A tryptophan on a β-strand, with a methionine in the loop just before it, is the landmark of this site on a KTSC domain-containing protein from Pseudomonadota. The starting design is a 94-residue minibinder with four helices and an N-terminal tail. All structures and outcomes here are computed, so statements about binding describe a modelled interface that no experiment has tested.

Target sequence: MATRFQDTFISREHRFSLGIDHRTDRYYLSTPVSGVNRAMEWEAYFTITEGQFQVFHANPACADAFTEDCRMGRNEHLLVHPS

Starting binder sequence: SNNNNGGPLPSRRRMRRFLRWFRRLLREVERSGGDPRVLRRIARRLIRFYEKHGMARQVRMVREFKRNAAKPEVERELREFIKDAISFFEVMLQ

Here is the predicted structure of the unmutated complex.
């Protein structure tokens, strides 16, 4: 069984997950990307560095600005396309 | 992965297909004349879409529209809900 995205940490309070993309062996942060849109709620995955992974894991509040940027579409260049 | 979401964001090609589908539903609402039977049929198709993609919150919202389809405000509310879905895909596909 090959699951591409494997969550290794989940922060419900800060609304993100961290994990490993097994297709590329890169770390990711994922978060729901709906902004204020009530009609859709998809999980989007963004490539992060190992340093970001470690910092966000140790101190989830440090991810708030990055995660907000993801939700508002400001980190599109980091977006991982699942197919 | 968070609870109550549709899983990974679909490919751009799949999102374009969903956008076309939602645009067709919007036209059907607009042609409905507020007929509750038509609005319920549209709602059932929306429910199937959201169920297929694991969007339980959206299923509950559309079920409320379906239950209340005879109320005068529901045509507008359903129209705006579908427009919100369209807007999501339009933003993501820019």
């Amino acid at each position: 069984m090959a699951t591409r995205f494997q969550d290794t940490f989940i922060s419900r309070e800060h609304r993100f997950s961290l994990g490993i993309d097994h297709r590329t062996d890169r770390y990711y942060l994922s978060t729901p990307v709906s902004g204020v849109n009530r009609a859709m709620e998809w999980e989007a995955y963004f490539t992060i560095t190992e340093g970001q992974f470690q910092v966000f894991h140790a101190n989830p509040a440090c991810a708030d600005a990055f995660t907000e940027d993801c939700r508002m579409g400001r980190n599109e260049h980091l977006l991982v396309h699942p197919s | 992965s968070n609870n109550n979401n549709g899983g990974p964001l679909p490919s751009r090609r799949r999102m374009r297909r969903f956008l076309r589908w939602f645009r067709r539903l919007l036209r059907e609402v607009e042609r409905s004349g507020g007929d509750p039977r038509v609005l319920r049929r549209i709602a059932r198709r929306l429910i199937r879409f959201y169920e297929k993609h694991g969007m339980a919150r959206q299923v509950r919202m559309v079920r409320e529209f379906k239950r209340n389809a005879a109320k005068p405000e529901v045509e507008r509310e359903l129209r705006e809900f579908i427009k919100d879905a369209i807007s999501f895909f339009e933003v993501m596909l820019q």

Each round makes replacements in the current lead, the best binder so far, and is judged against it. Replaced residues always belong to the binder, and their partners are marked as the target's.

## Round 1

Asn2 in the tail grazes target Arg15 and Ser17, Phe22 in helix 1 packs against target Met40, and Phe81 in helix 4 rests on target Arg38 and Ala39. What do N2Y, F22L and F81Q do?

Prediction: Computed binding goes down, and the variant cannot be placed reliably on the target. Removing two aromatic rings from around the target's Met40 loop may be responsible, though N2Y could contribute.

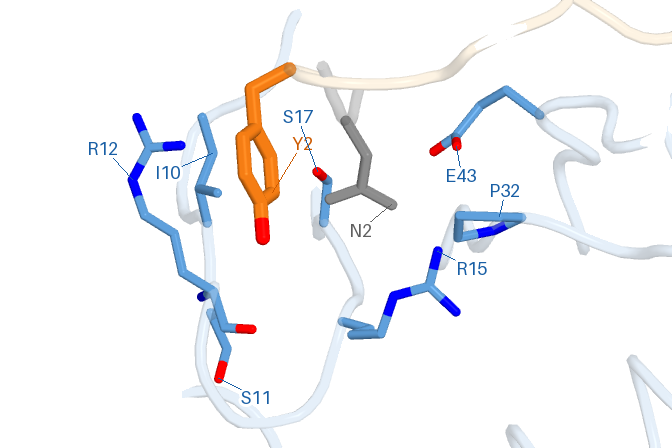
N2Y is shown near target Arg15, Ser17 and Pro32, with the old side chain gray, the new one orange and target residues blue. Only one of the repeated predictions is pictured each time, with dashes for its possible hydrogen bonds; the text follows the consensus of the predictions, so the two can differ.

## Round 2

Met55, in the loop after helix 2, lies against target Met40 and Trp42, while Val91 in helix 4 has no steady partner. How do M55K and V91K fare?

Prediction: The pair is predicted to improve binding and is carried forward. Lys55 still packs against target Trp42 and adds a hydrogen bond to the target's Glu41 backbone, while Lys91 only brushes target Gly73 and Glu76. Lysine plausibly suits position 55 because it combines a hydrocarbon stem with a donor tip. Contacts also shift elsewhere, with binder Asn2 gaining hydrogen bonds, so the credit is uncertain.

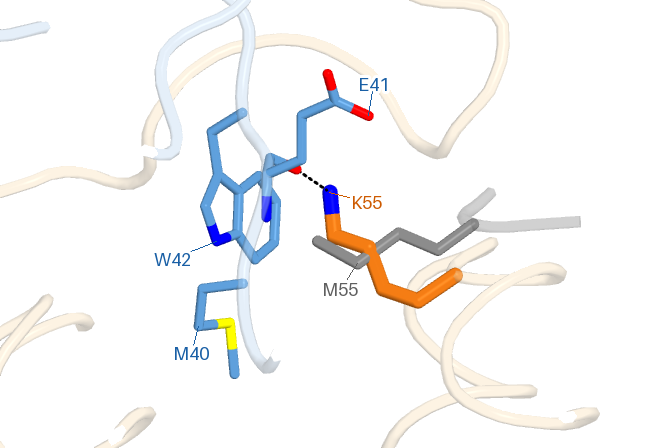
M55K is shown with target Met40, Glu41 and Trp42.

## Round 3

Leu9 in the tail touches target Trp42 and Leu79 and pairs backbone to backbone with target Glu43. Lys55 engages target Glu41 and Trp42. What follows from L9R and K55A?

Prediction: They are predicted to destabilize the complex severely, and no dependable pose emerges. Arginine probably brings charge into a hydrophobic patch, while alanine cannot supply the lysine's hydrogen bond.

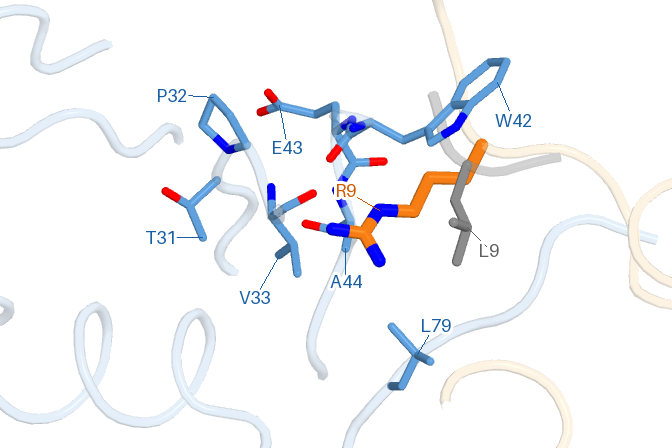
L9R is overlaid on the earlier pose beside target Trp42, Glu43 and Leu79.

## Round 4

Ser11 in the tail has no consistent contact, Phe49 in helix 2 meets target Met40, and Lys55 bonds to the target's Glu41 backbone. What is the effect of S11V, F49M and K55F?

Prediction: Computed binding drops sharply, leaving the binder's placement uncertain. Phenylalanine has no side-chain donor for that backbone, and methionine may cover target Met40 less well than a ring.

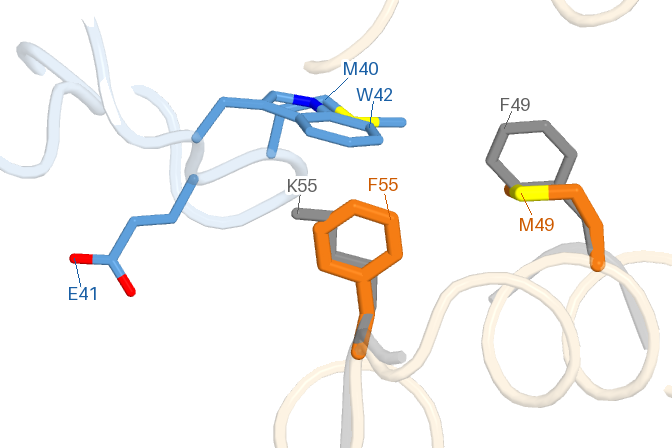
K55F and F49M are overlaid on the earlier pose near target Met40, Glu41 and Trp42.

## Round 5

Pro10 in the tail sits against target Trp42, and the C-terminal Gln94 hydrogen-bonds to target Glu76. How does the complex respond to P10F and Q94Y?

Prediction: These replacements are predicted to be very damaging, with no trustworthy arrangement to inspect. Proline restricts the backbone, so losing it may loosen the tail beside the target's tryptophan.

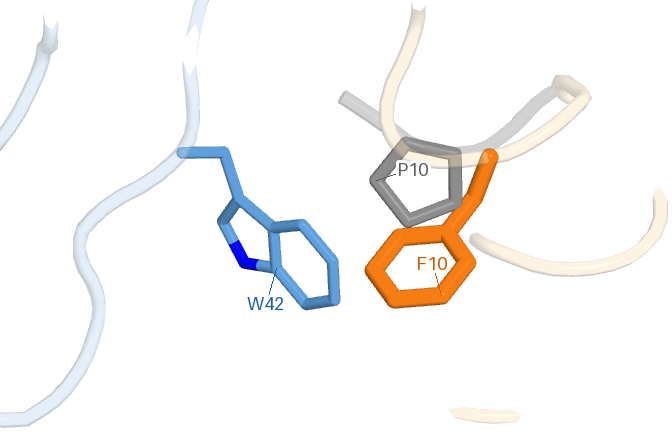
P10F is overlaid on the earlier pose next to target Trp42.

## Round 6

Arg12 in helix 1 hydrogen-bonds to target His81. Tyr50 in helix 2 bonds to the target's Ala39 backbone and, like Phe89 in helix 4, touches target Met40. What happens with R12A, Y50L and F89R?

Prediction: A large loss of binding is predicted, and the new contacts cannot be assigned. Likely costs include the removal of hydrogen-bonding groups and a charge beside the target's nonpolar Met40.

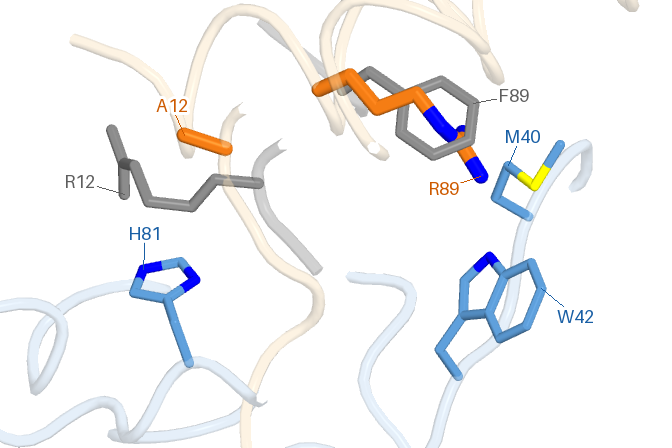
F89R and R12A are overlaid on the earlier pose with target Met40, Trp42 and His81.

## Round 7

Arg12 packs against and bonds to target His81, while Met92 in helix 4 skims target Leu79 and His81. What do R12T and M92Y change?

Prediction: They are predicted to be tolerated, with binding about level, and the current lead stays. Thr12 hardly reaches target His81, and Tyr92 packs against target Val33. Either the arginine's bond matters little or new packing offsets its loss.

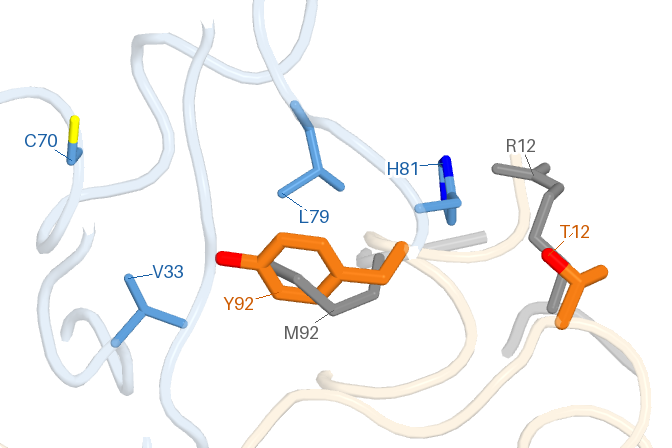
M92Y and R12T are shown with target Val33, Leu79 and His81.

## Round 8

Arg12 contacts target His81, Ala85 in helix 4 lies against target Met40, and Gln94 bonds to target Glu76. How do R12T, A85W and Q94R fare?

Prediction: The set is predicted to impair binding and gives no clear docking geometry. R12T is tolerated alongside M92Y, so suspicion falls on the other two, especially a bulky tryptophan where alanine already reaches the target.

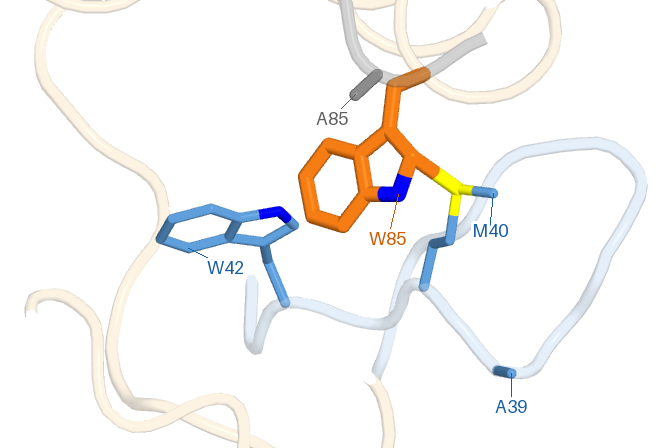
A85W is shown beside target Ala39, Met40 and Trp42.

## Round 9

Phe49 touches target Met40, Ala70 in the loop after helix 3 has no steady partner, and Met92 lightly contacts target Leu79 and His81. What comes of F49W, A70G and M92R?

Prediction: Computed binding goes up greatly, and all three enter the current lead. Trp49 stays on target Met40, and Gly70 remains without a partner. Arg92 packs against target Val33, Glu76 and Leu79 and forms a salt bridge with that glutamate. Binder Asp84 also gains hydrogen bonds to the target backbone at Asn37 and Arg38. The salt bridge and the broader ring are plausible contributors, but neither is tested alone.

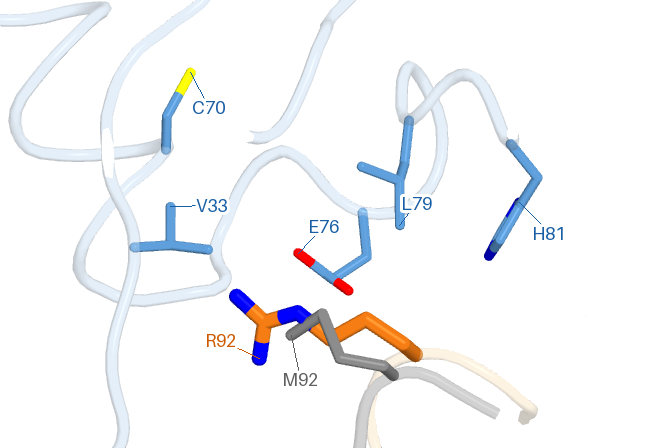
M92R is shown among target Val33, Glu76 and Leu79.

## Round 10

Arg57 in helix 3 forms a salt bridge with target Glu41 but sits near the like-charged target Arg38. Ala85 touches target Met40. What do R57W and A85K do?

Prediction: The complex is predicted to be strongly destabilized, and its geometry is unresolved. Any relief of repulsion is probably outweighed by losing the salt bridge, crowding target Met40 with lysine, or both.

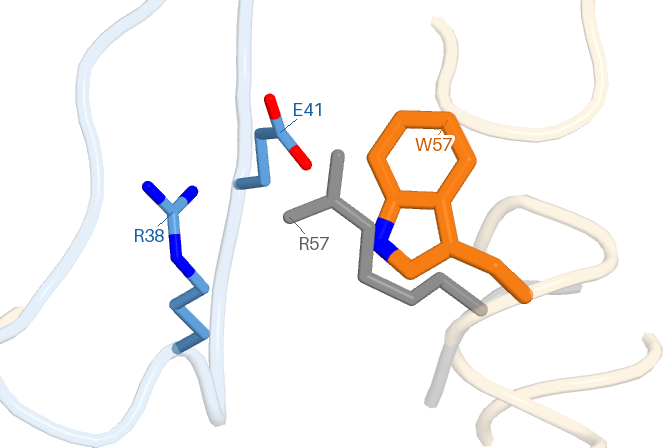
R57W is overlaid on the earlier pose near target Arg38 and Glu41.

## Round 11

Gly7 in the tail pairs with the target's Glu43 backbone. Met15 in helix 1 grazes target His81, and Lys91 brushes target Met72, Gly73 and Glu76. What follows from G7V, M15L and K91N?

Prediction: Computed binding falls steeply, without a credible pose. Since the other two positions are peripheral, a reasonable guess is that branched valine disturbs the backbone pairing that glycine allows.

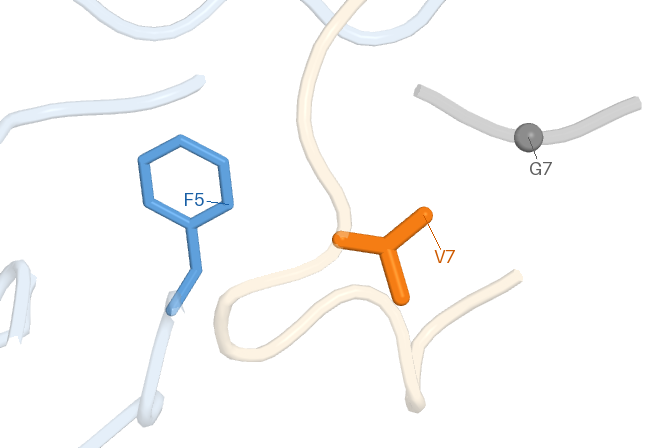
G7V is overlaid on the earlier pose with target Phe5.

## Round 12

Pro10 rests on target Trp42, and Arg92 lies across target Val33 and Leu79 while pairing with target Glu76. How do P10N and R92K affect binding?

Prediction: They are predicted to impair it greatly, and no placement is convincing. Lysine keeps the charge but lacks arginine's broad, flat tip. However, Pro10 is also replaced in round 5, and its loss could account for both results.

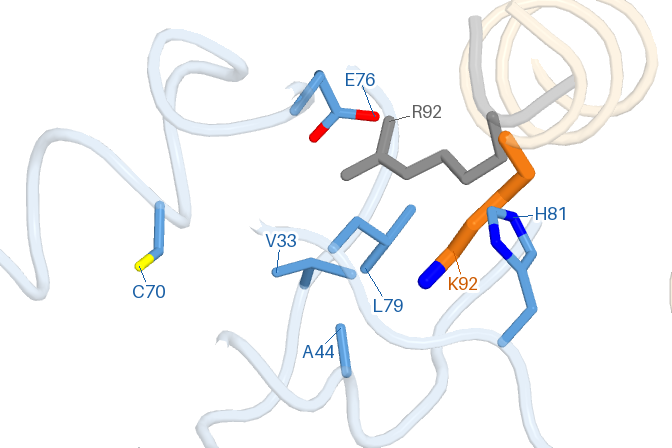
R92K is overlaid on the earlier pose among target Val33, Glu76 and Leu79.

## Round 13

Lys55 engages target Glu41 and Trp42. In helix 4, Glu80 just reaches target Asn37, and Phe88 covers target Val33, Ser34, Met40 and Trp42. What happens with K55L, E80R and F88A?

Prediction: The combination is predicted to be highly damaging. Leu55 touches target Glu41 without a hydrogen bond, Arg80 approaches the positive target Arg38, and Ala88 retains only target Met40 and Trp42. The lost bond, charge repulsion and thinner packing may all contribute.

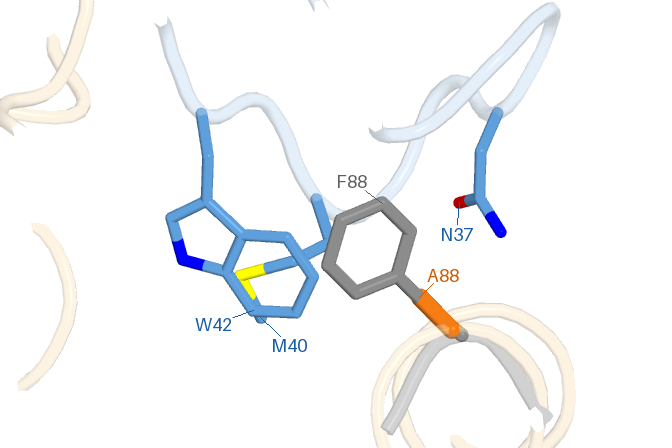
F88A is shown near target Asn37, Met40 and Trp42, with the old binder overlaid on the new pose.

## Round 14

Asn2 packs against target Arg15 and Pro32 and hydrogen-bonds to target Ser17 and the target's Phe16 backbone. Arg60 and Phe65 in helix 3 lack steady partners. What do N2F, R60K and F65Y do?

Prediction: Computed binding goes far down. Lys60 and Tyr65 stay off the interface. Phe2 packs against target Arg12, Arg15, Phe16 and Pro32, and its backbone bonds to target Glu43, but the asparagine's hydrogen bonds are gone. Those polar contacts seem to be worth more than added bulk.

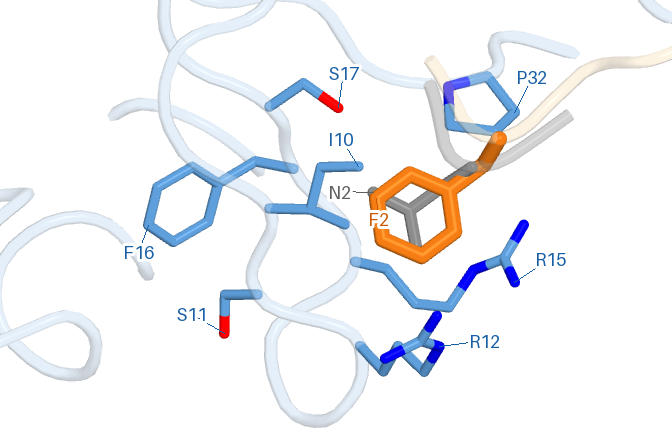
N2F is shown with target Arg12, Arg15, Phe16, Ser17 and Pro32.

## Round 15

Leu9 touches target Trp42 and Leu79 and pairs with the target's Glu43 backbone. Met61 in helix 3 skims target Asn37 and Arg38. How do L9W and M61L fare?

Prediction: They are predicted to destabilize the complex. Leu61 keeps the same faint contacts. Trp9 spreads over target Trp42, Glu43, Ala44, Leu79 and Pro82 but loses the backbone hydrogen bond, suggesting that the large ring displaces the tail.

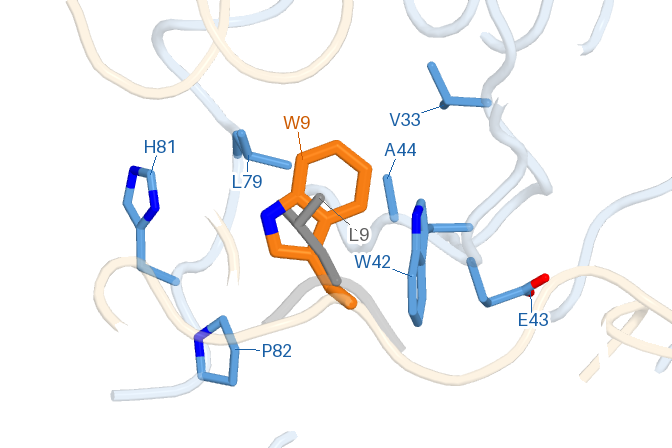
L9W is shown among target Trp42, Glu43, Leu79 and Pro82.

## Round 16

Asn2 bonds to target Phe16 and Ser17. Its neighbour Asn3 touches target Pro32 and bonds through its backbone to target Glu43. What comes of N2Y and N3Y?

Prediction: Binding is predicted to be badly impaired. Tyr2 packs against target Ile10, while Tyr3 keeps target Pro32 and bonds to target Glu41. Binder Ser1 loses its bonds to target Arg12 and Ser17, so the rings appear to disrupt the tail's polar network.

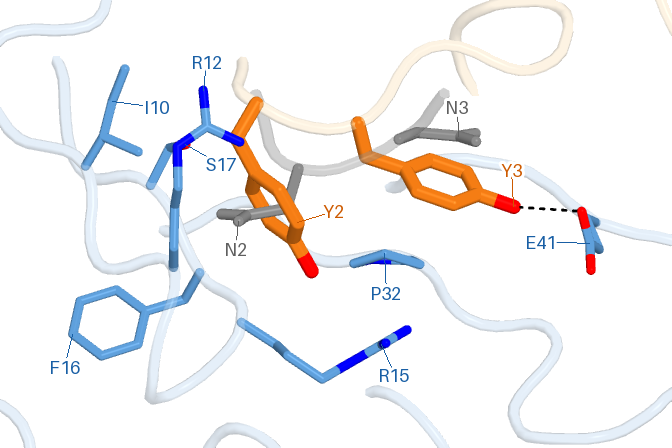
N2Y and N3Y are shown with target Ile10, Ser17, Pro32 and Glu41.

## Round 17

Ser11 lightly contacts target Pro82 and Ser83, and Lys55 holds the target's Glu41 backbone and Trp42. What is the effect of S11N and K55G?

Prediction: Computed binding declines heavily, and the variant finds no well-defined position. Glycine is the likelier cause, since it removes both of the lysine's interactions and makes the loop more flexible.

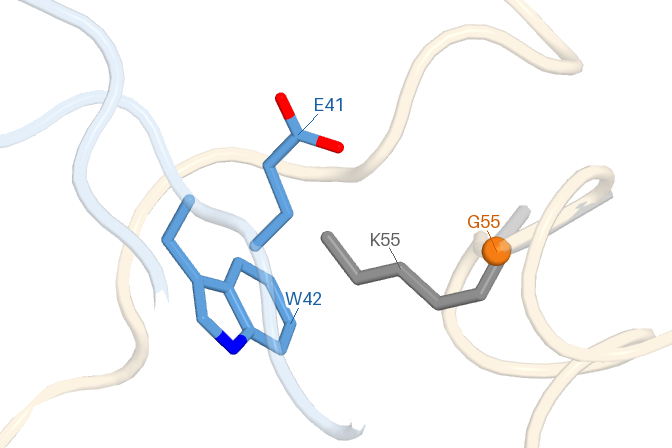
K55G is overlaid on the earlier pose beside target Glu41 and Trp42.

## Round 18

Asn2 bonds to target Phe16 and Ser17, Lys55 engages target Glu41 and Trp42, and Phe81 rests on target Ala39. What do N2I, K55L and F81T do?

Prediction: The three are predicted to be damaging together. Ile2 packs against target Arg15, Phe16 and Pro32, Leu55 meets target Trp42, and Thr81 scarcely reaches target Ala39. Positions 2 and 55 keep packing but lose their hydrogen bonds, which probably explains part of the decline.

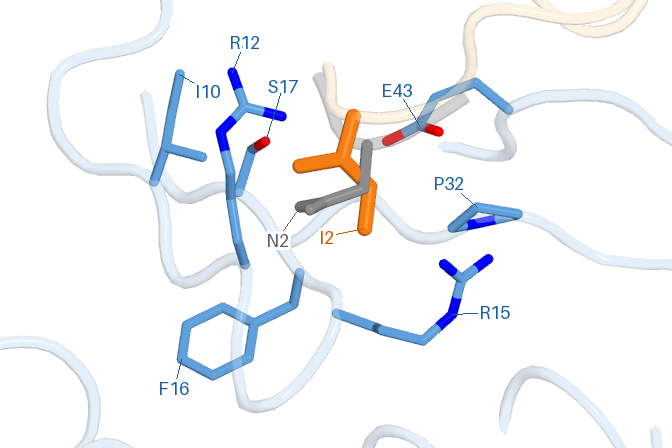
N2I is shown near target Arg15, Phe16, Ser17 and Pro32.

## The best design

The design from round 9 is the best overall and is predicted to bind far better than the start. It carries M55K and V91K from round 2, plus F49W, A70G and M92R.

Final binder sequence: SNNNNGGPLPSRRRMRRFLRWFRRLLREVERSGGDPRVLRRIARRLIRWYEKHGKARQVRMVREFKRNAGKPEVERELREFIKDAISFFEKRLQ

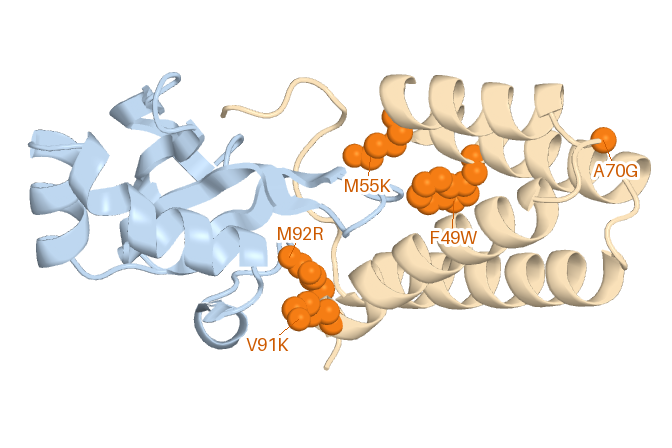
The final complex shows the target in pale blue and the binder in pale orange, with side chains that differ from the start as orange spheres.

## What this target wants

The predictions favor a hydrophobic cradle for the target's Met40 and Trp42. Binder Phe22, Trp49, Tyr50, Phe88 and Phe89 surround the methionine with rings, alongside a small Ala85. Binder Leu9, Pro10, Phe88 and Lys55 pack against the tryptophan.

Around that core, they favor hydrogen bonds to the target's backbone. Binder Gly7 and Leu9 pair with target Glu43, Lys55 reaches target Glu41, and Tyr50, Gln58 and Asp84 hold the target loop from Val36 to Ala39. A small polar Asn2 suits target Phe16 and Ser17, while binder Arg57 and Arg92 complement target Glu41 and Glu76.

The predictions disfavor aromatic or aliphatic side chains at binder positions 2 and 55, extra bulk at 7, 9 and 85, charge at 9, 85 and 89, and loss of Pro10 or Phe88. Because every round combines replacements, these preferences are inferences, best supported where the pattern recurs, as it does for the binder's Asn2 and Lys55.